Researcher: The target is a GrpB family protein from Sphingomonadales: MSEAIELAPYDPHWPNAYAEEAERLSQTLAHALLALHHIGSTSVPGLIAKPVIDMLGEALDLAAVDACKPALANLGYLARGANGIPGRRYFEKRDGAGKRTHHLHIFATSSQEIGRHLTFRDRLRANPALAADYGELKLAILARGIERREDYQQAKADFIARASRAQ

The starting design is a 78-residue minibinder: QSASSRNYKRVRIDVHFPPAPDTLSDDELAEIKRLSRRFFRKHGFDAEFVITNLTEENLEAFADDALEKALDLLAEQQ

Predicted complex (target, then binder):
Amino acid sequence: MSEAIELAPYDPHWPNAYAEEAERLSQTLAHALLALHHIGSTSVPGLIAKPVIDMLGEALDLAAVDACKPALANLGYLARGANGIPGRRYFEKRDGAGKRTHHLHIFATSSQEIGRHLTFRDRLRANPALAADYGELKLAILARGIERREDYQQAKADFIARASRAQ
Amino acid sequence: QSASSRNYKRVRIDVHFPPAPDTLSDDELAEIKRLSRRFFRKHGFDAEFVITNLTEENLEAFADDALEKALDLLAEQQ
């Protein structure tokens, strides 16, 4: 029961949080990654999101990424393998309290998943009304049921209150 | 057959996950489909969802996939 829905209003510092981590990853994965991108809901201005930075990495050779597991572990990344998506290398980073802060998704450069994620992000960035409707759908799906509906109503109320106060 | 004066484009949306324990109940699945259809109707589509192996752990992935499919459909209307 203690796992409440942790959706938050868009935080304009999320792009900076991405950029800081991207710098660390670029240094650690210099020759394994060809590119790194901010993706997911935190990459879309104005979109309600879990405050977890999702990142998409492009690699020429996933074996080179696998060889970087110890270096990624030193940055706090736990390797999760494909974690249900063929061709993905998935890593989770947590803070000292055990809360997830970053997700790293790496695909080979030939993967159609790269374009899919980037097009998804770019279309939401270009369409604030669609992004808002998607945020509402996500909230509703994650909060279904009586107990989950109560969590959803509270998360929505908290979001609206924060949005009303935020600058 | 429909008496509706409004025509949404009818589409079928398939979302299939690997087999897993603790799939959502029929009532929970119906609620997820209802919410998803409402989202699609806001954007011009009357969607029929066929979903397998939906769990608490893959709900967010489902939502992301549904949005991606909506974006693809909207692009096709151009």

How does it sit?

Modeller: Two binder helices lie against a mostly helical surface. On the first, I32, L35 and F39 cover a stretch of the target from L130 to R144. On the second, L67 and L71 meet a hydrophobic patch around target F120 and L130, while binder E60, E68 and D72 form salt bridges. These structures and all effects on binding are a prediction model's guesses, presumably reasonable but not measured.

Researcher: What does I32Q do in the binder's first helix?

Modeller: The predicted effect is negative. Isoleucine lies against target I141 and R144, while glutamine keeps only I141. A long polar side chain may suit this hydrophobic neighbour poorly.

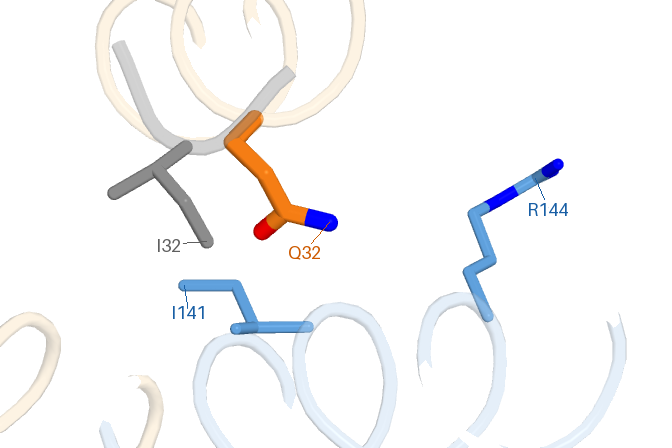
I32Q, with the old side chain gray, the new one orange, and target I141 and R144 blue. Dashes in these pictures mark polar contacts in a single prediction; the text counts only contacts that most of the models share.

Researcher: And I32T?

Modeller: Predicted affinity is essentially unchanged, so the starting design remains the current lead. Threonine also keeps target I141 and loses R144, so that loss alone cannot explain the glutamine result. Its branched shape, like isoleucine's, may be what counts.

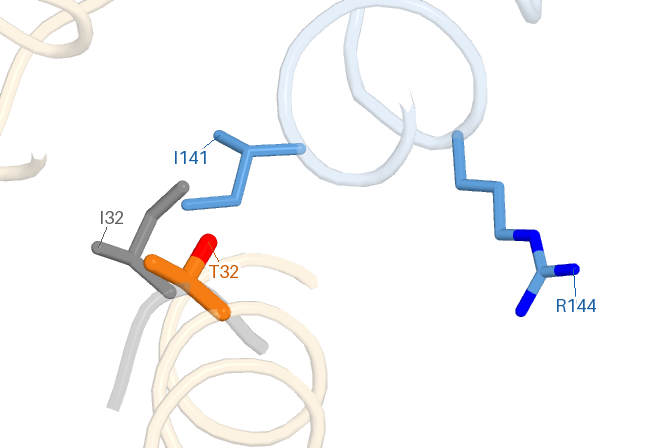
I32T beside target I141 and R144.

Researcher: What about E60Q+F62L+L67V in the second helix?

Modeller: The modelled interface deteriorates. Q60 gives up salt bridges to target K50 and K138, L62 no longer reaches target I141, and the shorter V67 keeps target F120 and Y134 but loses L124 and L130. Any of these could contribute.

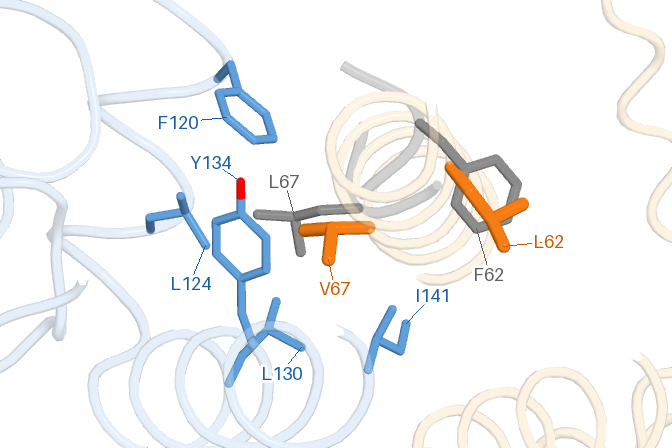
L67V and F62L with target F120, L124, L130, Y134 and I141.

Researcher: How does L67Y fare?

Modeller: The modelled interaction gets weaker. Tyrosine retains leucine's partners and adds a hydrogen bond to the backbone of target L130, but binder F39 and H43 lose contact with that residue. The larger ring may crowd them.

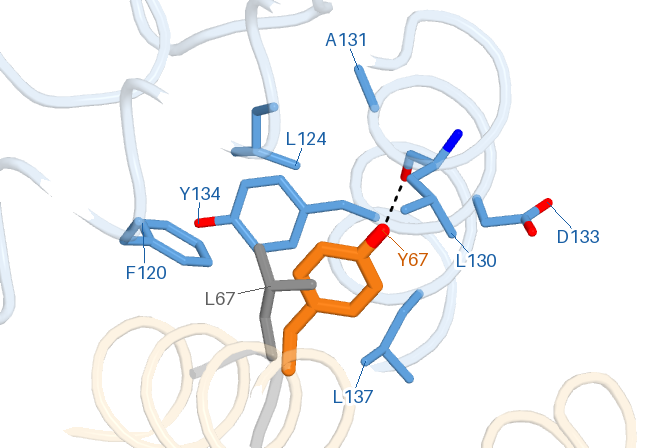
L67Y among target residues including F120, L124, L130 and Y134.

Researcher: And L71R, one turn along?

Modeller: Predicted affinity is much lower. Leucine rests against target F120, R123 and L130, whereas arginine meets R116 in a shifted pose. The salt bridge from binder D72 to target R123 also goes, though others form. A positive charge probably fits badly on a hydrophobic patch flanked by arginines.

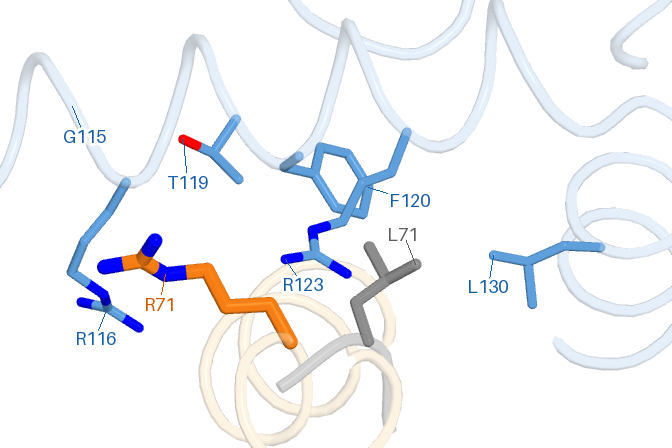
L71R with target R116, F120, R123 and L130.

Researcher: What happens with E56M+L59Q+A63Y?

Modeller: The modelled interface improves, and this mutant becomes the current lead. In the binder's loop, M56 trades a salt bridge to target R148 for packing against I5, L142 and G145. In the second helix, Q59 only grazes target I141, which leucine rested on. Y63 reaches much further than alanine, contacting target Y134, K138 and I141, with a backbone hydrogen bond to Y134. The added packing plausibly helps, but no single edit can take the credit.

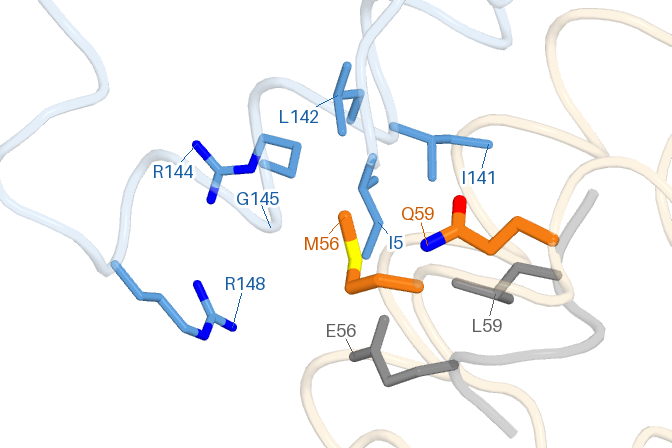
E56M and L59Q with target I5, I141, L142, G145 and R148.

Researcher: What does E28K do on that design?

Modeller: Its predicted effect is negative. This first-helix glutamate lies against target R148, while lysine instead hydrogen-bonds to the backbone of target R144. Reversing the charge near two arginines may be a cost in this setting.

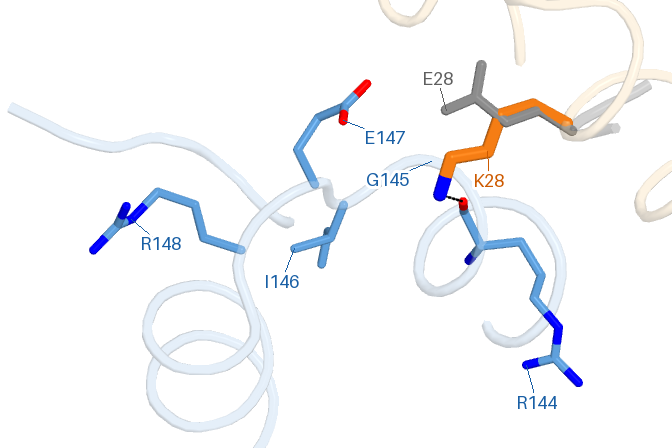
E28K beside target R144 through R148.

Researcher: And E31I+Y63K+L71G?

Modeller: The modelled interaction gets far weaker. The edits remove E31's salt bridge to target R144, the aromatic ring at 63, and the leucine over target F120 and L130. The mutant cannot be placed reliably, so its new contacts are unknown, as is each edit's share of the loss.

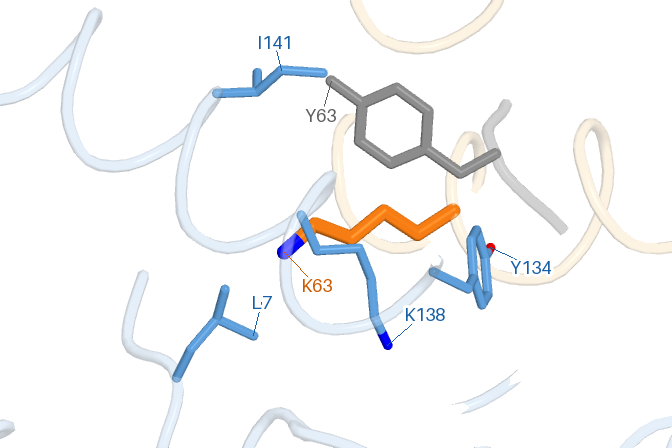
Y63K, with the mutant laid onto the earlier design's pose, near target L7, Y134, K138 and I141.

Researcher: What about L35H in the first helix?

Modeller: The modelled interface deteriorates sharply. Leucine touches target A140 and I141, and histidine keeps only A140. Further away, binder M56 loses target L142, and binder E60 and Y63 lose hydrogen bonds. A rigid polar ring here may disturb how both helices settle.

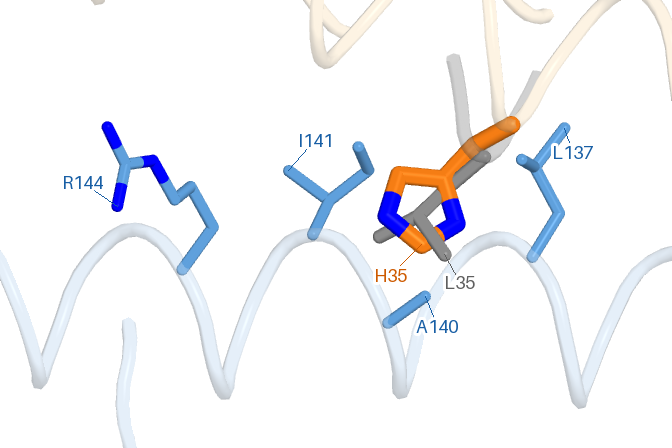
L35H with target L137, A140, I141 and R144.

Researcher: How does E68M compare, in the second helix?

Modeller: Predicted affinity is lower. Methionine stays against target R116 and F120 and adds H117, but cannot keep glutamate's salt bridge to R116. Although binder D72 picks up that arginine, a negative charge at 68 seems worth more than the extra packing.

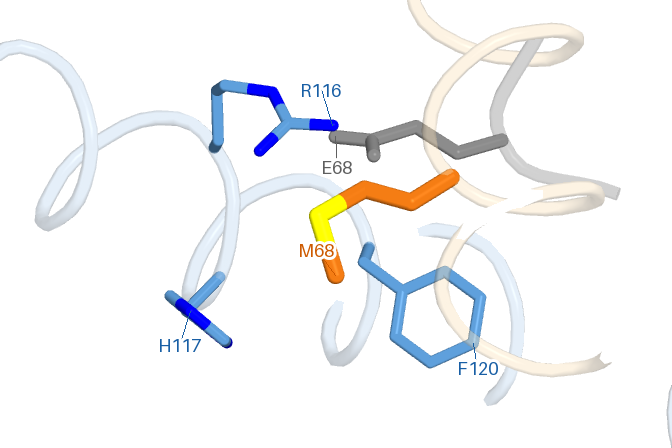
E68M with target R116, H117 and F120.

Researcher: And Q59F?

Modeller: The modelled interaction gets stronger, making this the current lead. Where glutamine merely brushed target I141, phenylalanine lies against both I141 and K138, probably burying nonpolar surface that includes the lysine's hydrocarbon stem. Neighbours adjust: binder M56 gains target I141 as L35 loses it, and binder E60 packs against target K138 in place of Y63.

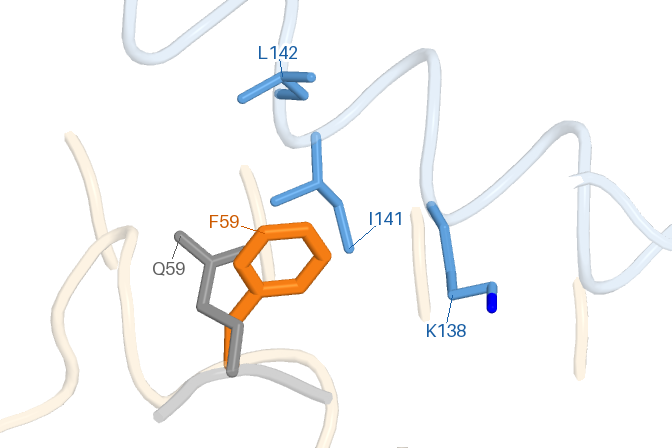
Q59F with target K138, I141 and L142.

Researcher: What does L35Q do?

Modeller: The predicted effect is negative. In the current lead, leucine contacts target R144, while glutamine contacts I141 instead. Together with the histidine mutant, this suggests that the position prefers a nonpolar side chain.

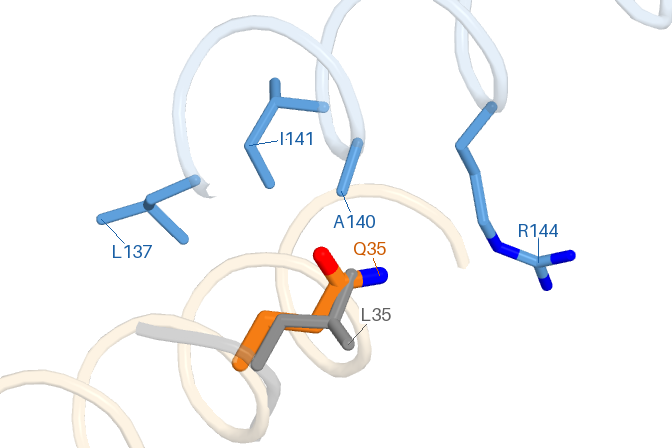
L35Q with target L137, A140, I141 and R144.

Researcher: What about E31A+M56E+E68D?

Modeller: Predicted affinity is far lower. The binder shifts, A31 lacks the salt bridge to target R144, and D68 hardly reaches target R116. E56 only skims target I5, giving up methionine's contacts with I141, L142 and G145. Packing and charge pairing change together, so their effects cannot be separated.

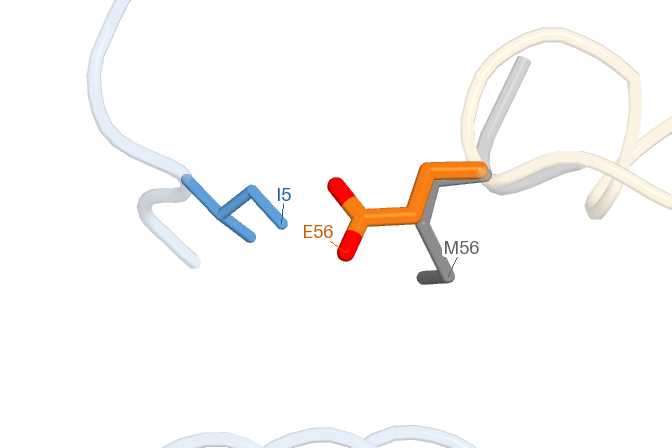
M56E near target I5, with the old binder laid onto the new pose.

Researcher: And E28K, now with F59 present?

Modeller: The predicted effect is positive, and the edit joins the current lead. Glutamate's contact with target R148 gives way to glancing contacts along R144 to E147, which do not explain the gain. The same edit was unfavorable alongside Q59, so its value appears to depend on context.

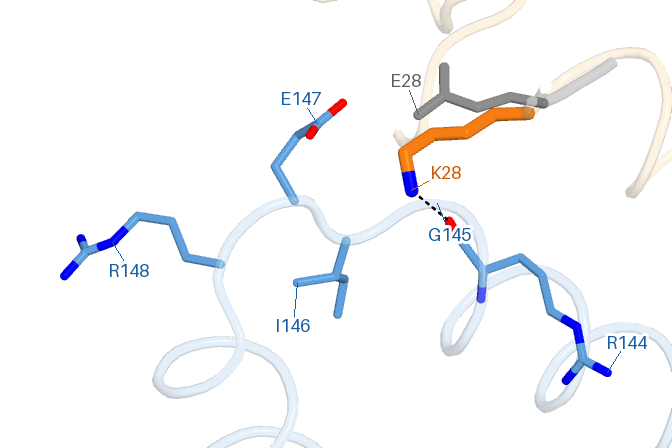
E28K near target R144, G145, I146, E147 and R148.

Researcher: What does E60D do?

Modeller: The modelled interaction gets much weaker. Aspartate keeps the salt bridge to target K138 but no longer packs against it, and binder L35 loses target A140. Being one methylene shorter, it may hold the charge pair only at the expense of the surrounding fit.

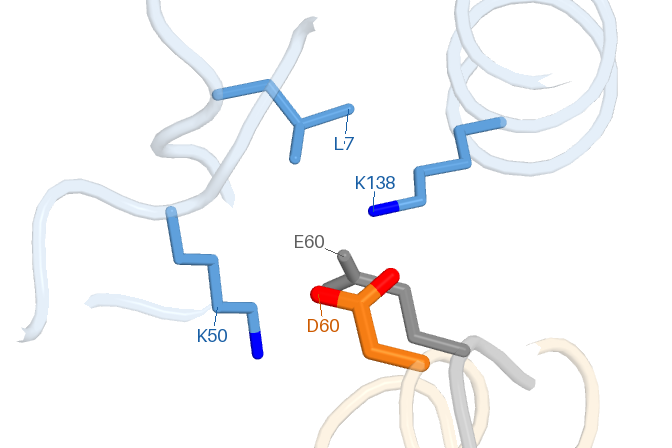
E60D with target L7, K50 and K138.

Researcher: And E68D alone?

Modeller: Predicted affinity stays about level, and the current lead stands. Aspartate preserves the salt bridge to target R116 and the contact with F120, though binder L67 loses target L130. Charge seems to matter more than length here, and this edit alone is unlikely to explain the large drop with E31A+M56E+E68D.

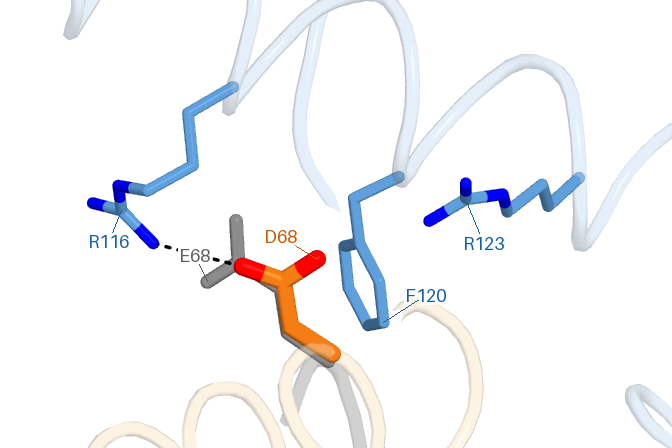
E68D with target R116, F120 and R123.

Researcher: Which design is best overall?

Modeller: The one carrying E28K+E56M+L59F+A63Y relative to the start. Its predicted affinity is far higher, and its interface is modelled with confidence.

Its sequence is: QSASSRNYKRVRIDVHFPPAPDTLSDDKLAEIKRLSRRFFRKHGFDAEFVITNLTMENFEAFYDDALEKALDLLAEQQ

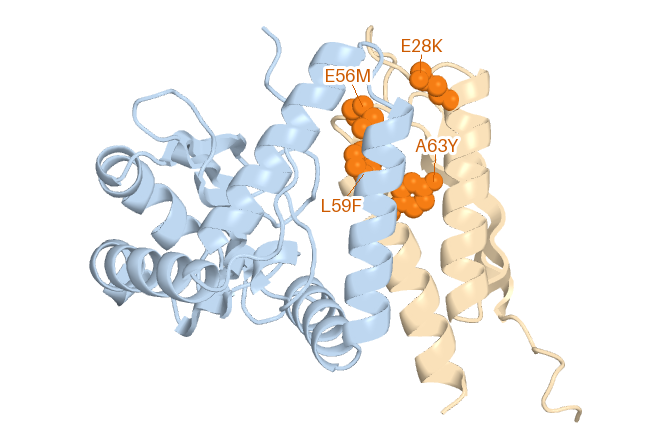
The final complex, with the target pale blue, the binder pale orange, and side chains that differ from the start as orange spheres.

Researcher: So what does this target want from a binder?

Modeller: The predictions favor covering two hydrophobic patches. Around target I141 and L142, they favor methionine at binder position 56, aromatic rings at 59 and 63, leucine at 35, and isoleucine or threonine at 32, though M56 and Y63 are supported only by combined edits. Around target F120, L130 and Y134, they favor leucines at binder 67 and 71, alongside the unvaried F39.

They also favor acidic side chains facing the target's basic ones: glutamate specifically at 60 for target K138, and either glutamate or aspartate at 68 for target R116. Binder E31, K42 and D72 pair with target R144, D133 and R123, but none is varied alone. Lysine at 28 is favored with F59 and disfavored with Q59.

The changes to avoid in the binder are polar residues at 35, glutamine at 32, a bulky tyrosine at 67, arginine at 71, a shorter acid at 60, and loss of the charge at 68.